# Substitutions in a nanobody directed at Syd

The target is the protein Syd from *Psychromonas ingrahamii*. The site combines a helical face, hydrophobic residues on neighboring strands, and loops bearing acidic side chains.

Target sequence: MNHTTQTQLFDFFERFKAHWQTQKKSLPQAIFEPQWISPCQIGEVENQLIFWSPIKREPALDMSNIEQALDIKLHPSIVDFFCSAYSAGLPAVYQDHPIELIQAWNDEDFNLLQENMLAHFMMQKRLKQPASMFIASCSDEMQIVSVLNATGEVQLETLGKGQEAILAENLADFLATLTPVIIE

The binder is a nanobody with three binding loops, CDR1 to CDR3.

Starting sequence: EVQLVESGGGVVQPGRSLRLSCAASGFTFLFPAMHWVRQAPGKGLEWIGNILLEGITRYNPSLKSLVTISRDDSTNTLYLQMNSLRAEDTAIYYCARSPFGKIRPFRPEEFSSWGKGTLVTVSS

Predicted structure:
Amino acid sequence: MNHTTQTQLFDFFERFKAHWQTQKKSLPQAIFEPQWISPCQIGEVENQLIFWSPIKREPALDMSNIEQALDIKLHPSIVDFFCSAYSAGLPAVYQDHPIELIQAWNDEDFNLLQENMLAHFMMQKRLKQPASMFIASCSDEMQIVSVLNATGEVQLETLGKGQEAILAENLADFLATLTPVIIE
Amino acid sequence: EVQLVESGGGVVQPGRSLRLSCAASGFTFLFPAMHWVRQAPGKGLEWIGNILLEGITRYNPSLKSLVTISRDDSTNTLYLQMNSLRAEDTAIYYCARSPFGKIRPFRPEEFSSWGKGTLVTVSS
């Protein structure tokens, strides 16, 4: 099990919360959706907002259903990234480029993410593209930050075109370089 | 540049069916999640459903028996089929695009590109 990715993910959660505490004197806030509840939610709804914090998943989830359906082994960093926690999406900056880390808000959100992952891998397989897994969205909606399944390298990828750049040797290193931001 | 143009709205009698279309251009239609959203007079946005790669669909549980979302990748067109229309289905209907990986129901504020909408009025 690759605990380095999990460690850096939770370190980023702490940096994200610290940034909120510095800038807003509070925990992170999200729009409250009564039909979309999360273990991350803290306190009462005020002005259609609720405070939240990332929550460690114990036991951690796995993605064995995707692995079985596609007859693949997911890179451990991908599993650690998506299966270790509940969280809202996390705005950040990578070297002056805005991104948003993708996380699962609740169990149904995790199921939706897995369906999207499955569709993405099936498309890549059909097009004979290298298998990769999205981990962040970018300002350009045709670009994603993804992890190459075979190597664990983090790349910038243009959907339909392929790799634009290698950003980091592994997901732990990538997460360590992110700066949290607050989107107003 | 991204363009989403809805069509097929109009006045329709209760109990009838209607199919809305959304013509998409300016992006690779295959990859983003595509959504239908509506806004009834005086109400907030209501997510109807989406369609992903490989034809995977999800629907608002309150509407799932009444609607079907489909897409034609050869014409870059998204469809919303609505059946057994009722007066409360009167709304402006929008198609929308979300960033890859952001496919959550009930979160229309995360959608990045919107059409201008098409009005559906259900009335006798």

Residues are numbered sequentially along each chain, not by an antibody scheme. All structures and outcomes are computed rather than measured, with each effect drawn from a comparison of predicted interfaces. Each round alters the best binder so far, called the incumbent.

## Round 1: Leu30→Glu

Binder Leu30, in CDR1, has no consistent contact with the target. Once it becomes glutamate, the binder is predicted to grip more tightly than the starting design. Glu30 forms a salt bridge with target Arg126. Either that pairing or the removal of an unused hydrophobic side chain may help here. The substitution is kept.

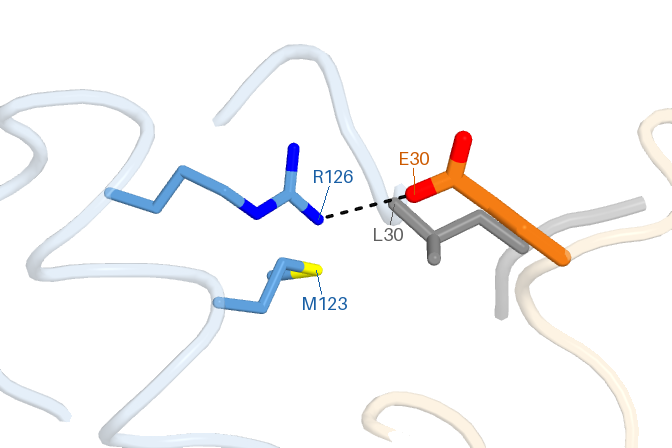
Leu30→Glu, with the old side chain gray, the new one orange, and target Met123 and Arg126 blue. Dashes in these pictures mark polar contacts in a single prediction; the description keeps to bonds found in a majority of the models.

## Round 2: Leu53→Ile

Binder Leu53, in CDR2, rests against target Ala119 and Met123. The predicted verdict on isoleucine is steady binding. It touches the same two helical residues, suggesting that the position of the branch matters little. The incumbent stays.

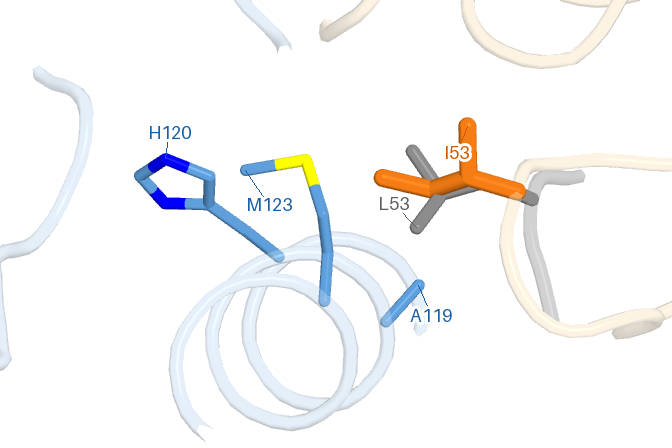
Leu53→Ile beside target Ala119, His120 and Met123.

## Round 3: Phe100→Ser

Binder Phe100, in CDR3, contacts target Asn116, His120, Phe134, Ile144 and Leu159. Were it to become serine, the result would probably be a loss of predicted binding. Ser100 only grazes target Ser137, and seems too small and polar for this largely hydrophobic pocket. Phe100 stays.

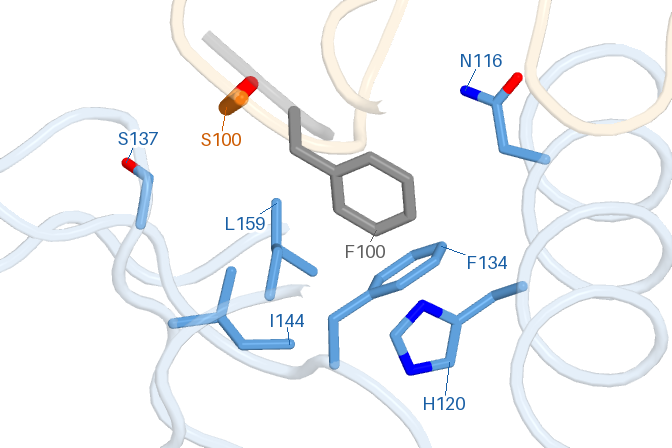
Phe100→Ser among target His120, Phe134, Ser137 and Leu159.

## Round 4: Glu109→Leu

Binder Glu109, in CDR3, touches target Ile31 and lies near the like charge of target Glu33. Taken on its own, leucine appears neutral for modelled binding. It makes no lasting contact, so any relief of repulsion may be offset by lost packing. Glu109 stays.

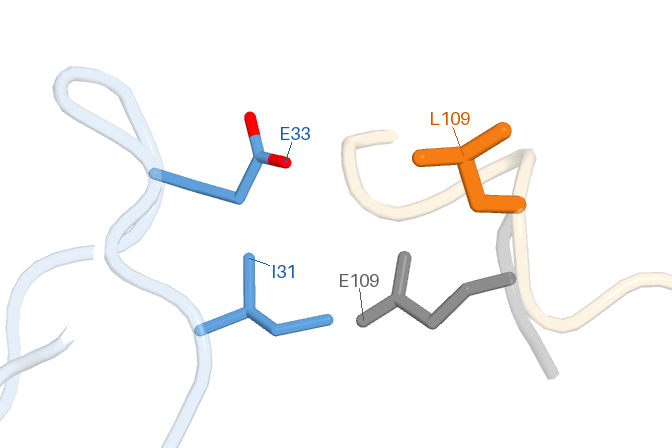
Glu109→Leu near target Ile31 and Glu33.

## Round 5: Gly101→Phe

Binder Gly101, in CDR3, only brushes target Ile102, Leu113, Asn116 and Phe134. Phenylalanine here is computed to be favorable. Its ring lies against target Ile102, Phe134, Ser137 and Ile144, probably filling space that glycine leaves empty. The backbone of binder Phe100 also gains a hydrogen bond to target Asn116. Phe101 is carried forward.

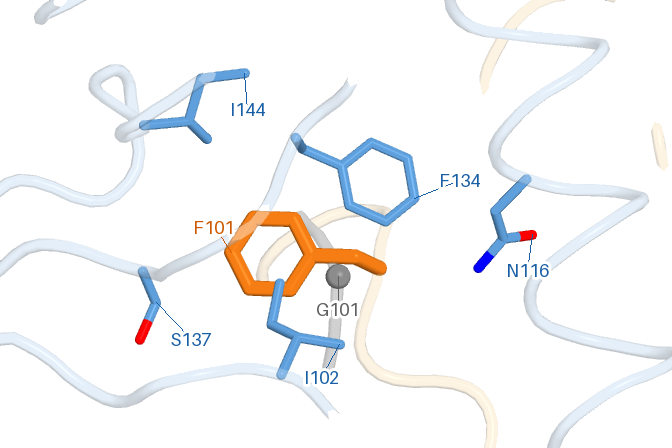
Gly101→Phe among target Ile102, Phe134, Ser137 and Ile144.

## Round 6: Phe101→Gln/Ser112→Tyr

Binder Phe101 occupies the patch just described, while binder Ser112, also in CDR3, hydrogen-bonds to target Glu141. With both substitutions introduced, predicted affinity holds steady. Gln101 still reaches target Ile102, Phe134 and Ile144, and its backbone bonds to target Asn116. Tyr112 trades the hydrogen bond for packing against Glu141. Position 101 may not require a ring, although the two changes could offset each other. Neither is kept.

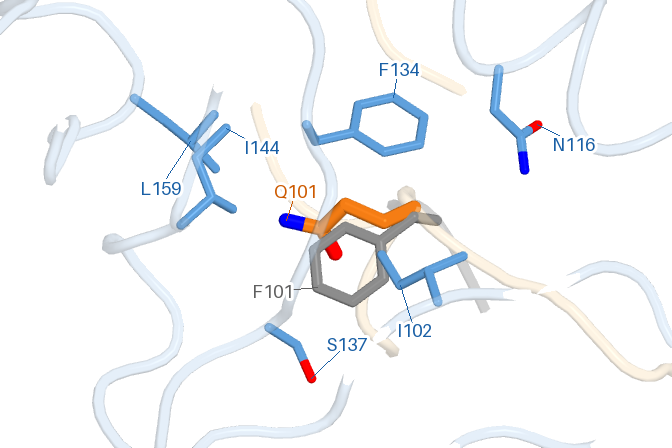
Phe101→Gln among target Ile102, Asn116, Phe134 and Ile144.

## Round 7: Phe100→Pro

Binder Phe100 now contacts target Asn116, His120, Phe134 and Leu159. Once proline replaces it, the binder is expected to grip more loosely than the incumbent. Pro100 touches only Leu159. Proline has no amide hydrogen to donate, and losing the backbone bond to Asn116 along with much of the packing likely explains the decline. Phe100 stays.

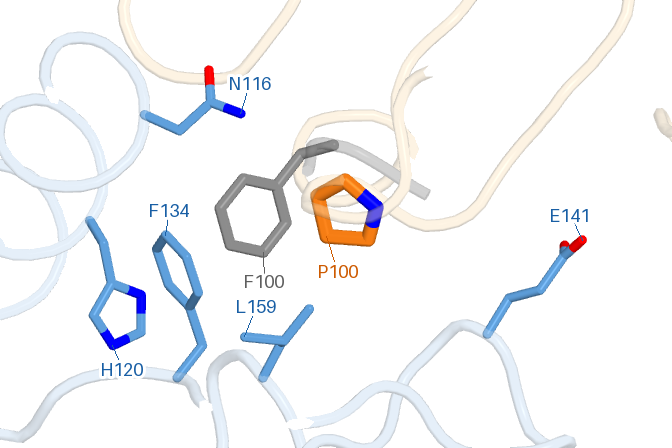
Phe100→Pro among target Asn116, His120, Phe134 and Leu159.

## Round 8: Lys102→Leu

Binder Lys102, in CDR3, makes glancing contact with target Glu100 and Asn116. The computed verdict on leucine is unchanged binding. It merely skims target Asn116 and Ser137, so neither side chain seems to contribute much. Lys102 stays.

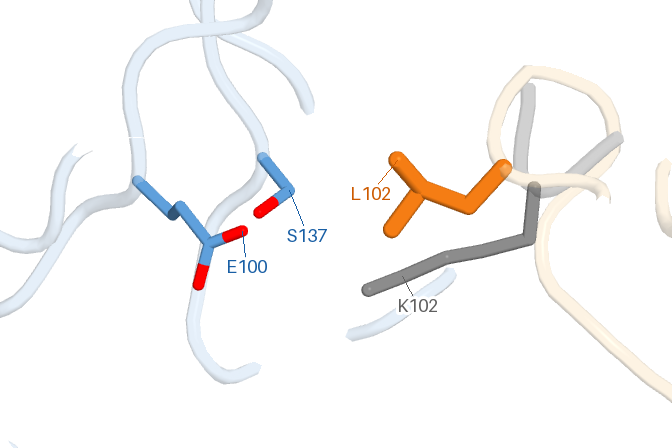
Lys102→Leu near target Glu100 and Ser137.

## Round 9: Pro32→Tyr

Binder Pro32, in CDR1, leans on target Met142. Were the binder to take on tyrosine, the result would be an improvement in predicted binding. Tyr32 keeps that contact and both packs against and hydrogen-bonds to target Glu141. Its longer reach and polar tip plausibly suit this acidic loop. It joins the incumbent.

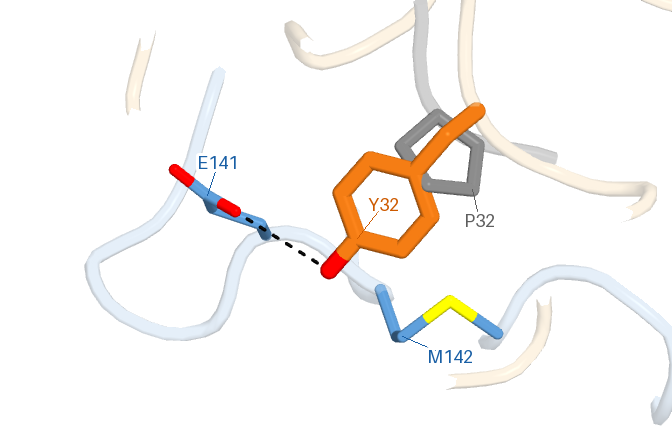
Pro32→Tyr beside target Glu141 and Met142.

## Round 10: Glu30→Ile

Binder Glu30 pairs with target Arg126. By itself, isoleucine appears to leave predicted binding unchanged. Ile30 gives up the salt bridge and settles against target Met123, a hydrophobic contact that may compensate. Glu30 stays.

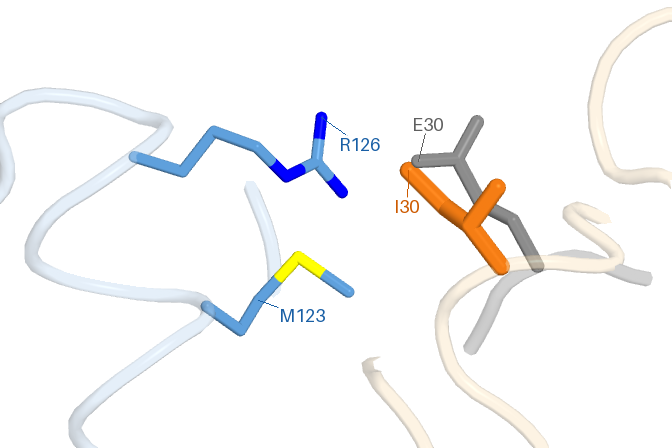
Glu30→Ile beside target Met123 and Arg126.

## Round 11: Ile56→Met

Binder Ile56, in CDR2, covers target Leu118, Ala119 and Met122. Methionine has essentially no predicted effect. It keeps the first two contacts and exchanges Met122 for target Glu115, apparently an even trade along the helix. Ile56 stays.

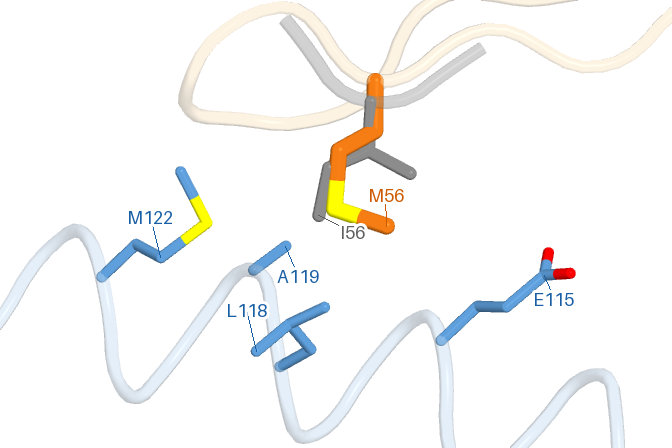
Ile56→Met against target Glu115, Leu118, Ala119 and Met122.

## Round 12: Tyr32→Lys/Arg104→Val

Binder Tyr32 engages target Glu141 and Met142, and binder Arg104, in CDR3, lies against target Trp36. With both substitutions introduced, predicted affinity falls slightly. Lys32 forms a salt bridge with Glu141 but loses Met142, while Val104 still touches Trp36. The lost ring or the lost arginine charge could be responsible, and the pair does not separate them. Neither change is kept.

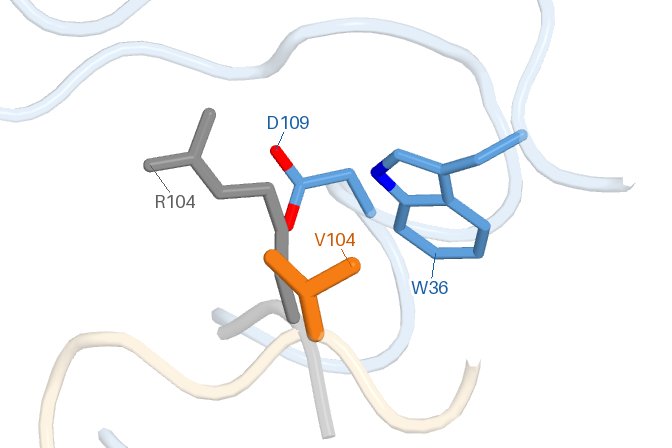
Arg104→Val near target Trp36 and Asp109.

## Round 13: Glu30→Pro

Binder Glu30 again starts in its salt bridge with target Arg126. Once proline is in place, the binder is predicted to grip about as tightly as the incumbent. Pro30 has no stable target contact, so the bridge seems dispensable in this design. A new one between binder Lys102 and target Glu100 may compensate. Glu30 stays.

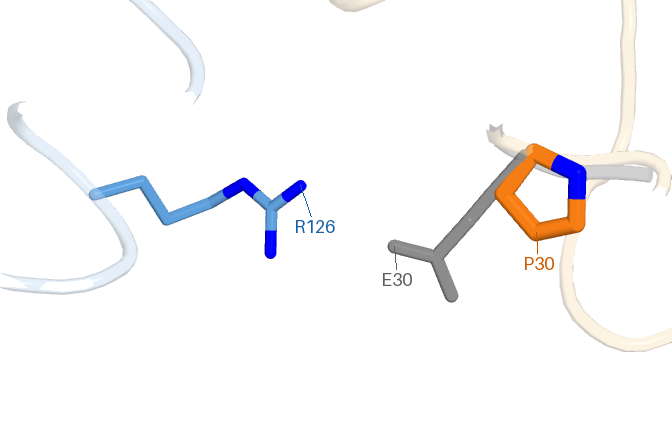
Glu30→Pro near target Arg126.

## Round 14: Leu53→Thr

Binder Leu53 now touches only target Met123. The modelled verdict on threonine is steady binding. Thr53 contacts target Ala119 instead, suggesting that this position accepts a smaller, more polar residue. Leu53 stays.

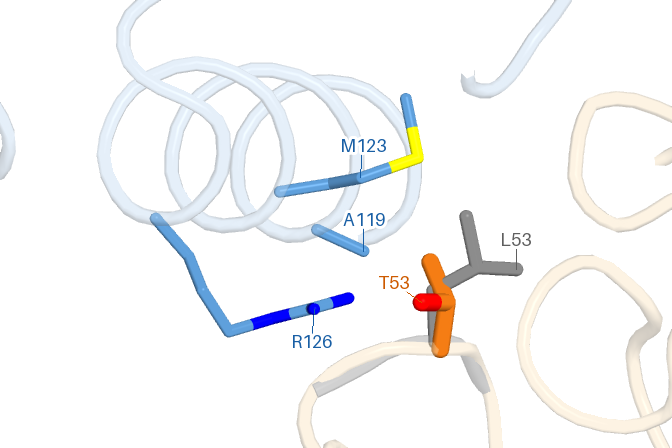
Leu53→Thr beside target Ala119, Met123 and Arg126.

## Round 15: Glu30→Trp

Binder Glu30 has target Arg126 as its only partner. Were it to become tryptophan, the predicted result would be a loss of binding. Trp30 presses against target Met123 and Leu127, while binder Leu53 and Phe31 lose their respective contacts with them. Its bulk may displace these neighbors, since losing the salt bridge is tolerated with isoleucine and proline. Glu30 stays.

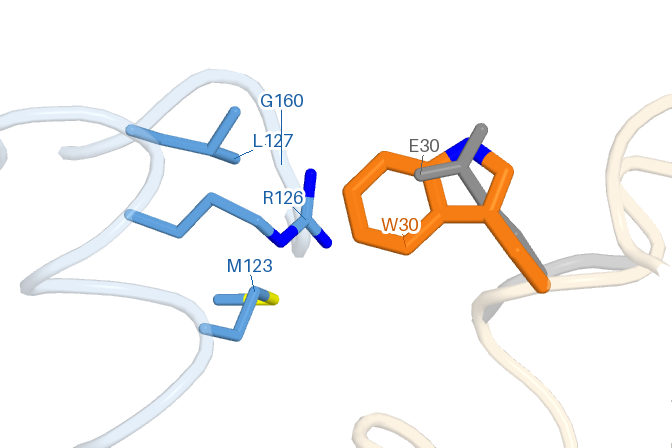
Glu30→Trp among target Met123, Arg126 and Leu127.

## Round 16: Phe100→Ile

Binder Phe100 sits among target Asn116, His120, Phe134 and Leu159. Taken alone, isoleucine appears neutral for computed binding. It loses the last three contacts, but touches target Asn116 and Ala119 and preserves the backbone bond to Asn116. A sizable hydrophobic residue that permits this bond may be enough. Phe100 stays.

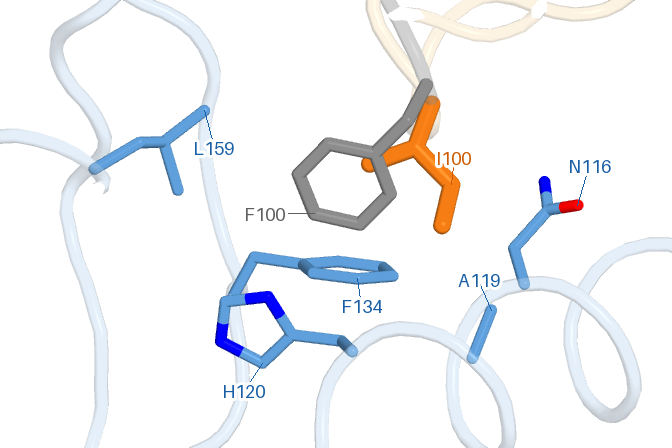
Phe100→Ile among target Asn116, Ala119, His120 and Phe134.

## Round 17: Phe101→Tyr

Binder Phe101 contacts target Ile102, Phe134, Ser137 and Ile144. Tyrosine has no appreciable predicted effect. It retains all four contacts and adds a hydrogen bond to the backbone of target Glu141, which may only repay the cost of removing its hydroxyl from water. The incumbent stays.

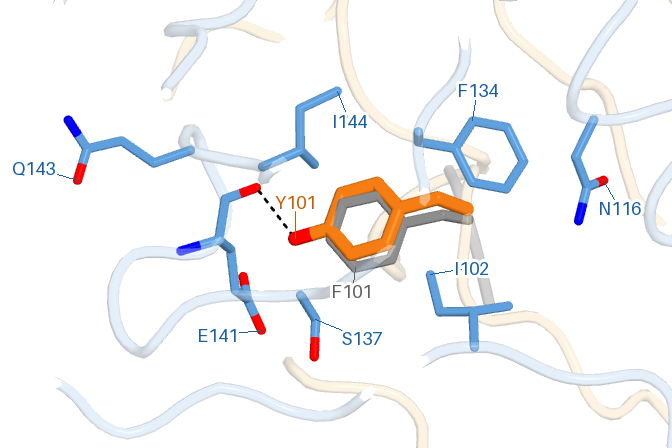
Phe101→Tyr among target Ile102, Phe134, Glu141 and Ile144.

## Round 18: Leu53→Pro/Phe101→Tyr

Binder Leu53 rests on target Met123, and binder Phe101 on the patch around target Phe134. With both substitutions introduced, predicted affinity rises. Pro53 keeps the Met123 contact, and Tyr101 again bonds to the backbone of target Glu141. Because Tyr101 alone is neutral, the gain appears to need Pro53, whether by itself or in combination. Proline may stiffen CDR2, but its contacts do not explain the result. Both are kept.

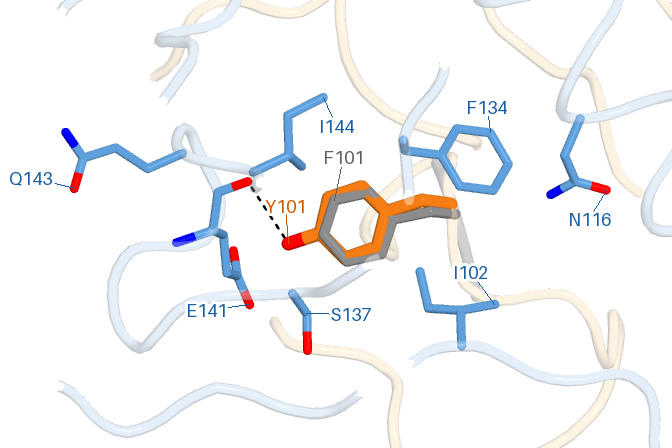
Phe101→Tyr beside target Phe134, Ser137, Glu141 and Ile144.

## Leu30→Glu/Pro32→Tyr/Leu53→Pro/Gly101→Tyr

The best design overall carries these four substitutions. It is predicted to bind far better than the start, and its interface is modelled with confidence.

Final sequence: EVQLVESGGGVVQPGRSLRLSCAASGFTFEFYAMHWVRQAPGKGLEWIGNILPEGITRYNPSLKSLVTISRDDSTNTLYLQMNSLRAEDTAIYYCARSPFYKIRPFRPEEFSSWGKGTLVTVSS

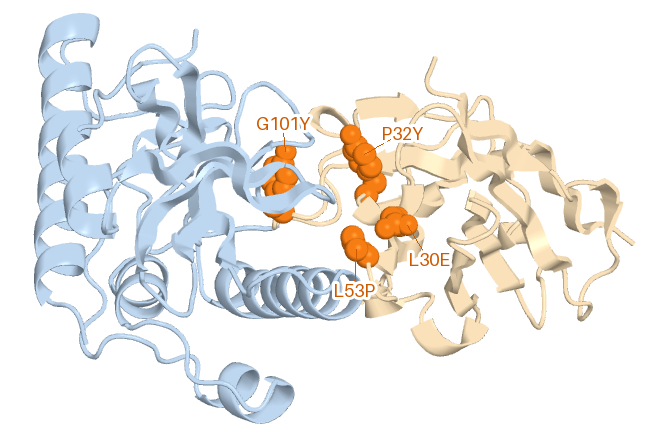
The final complex, with the target pale blue, the binder pale orange and side chains that differ from the start as orange spheres.

## What Syd wants from a binder

In CDR3, the predictions favor a sizable hydrophobic residue at binder position 100, phenylalanine or isoleucine, with its backbone bonded to target Asn116. At 101 they favor a side chain large enough to reach target Ile102, Phe134 and Ile144, such as phenylalanine or tyrosine.

In CDR1, they favor tyrosine at 32, facing target Glu141 and Met142, next to binder Phe31, which spans target Met123, Leu127 and Leu159. Glutamate at 30 does better than leucine, although isoleucine and proline match it in later designs.

CDR2 lies along the target's helical face, where binder Leu52 and Ile56 supply packing, and binder Glu54 and Arg58 pair with target Arg126 and Glu115. Position 53 tolerates several modest side chains, with proline favored alongside binder Tyr101.

The predictions argue against tryptophan at binder position 30, glycine at 101, and proline or probably serine at 100. They also weigh slightly against combining lysine at 32 with valine at 104.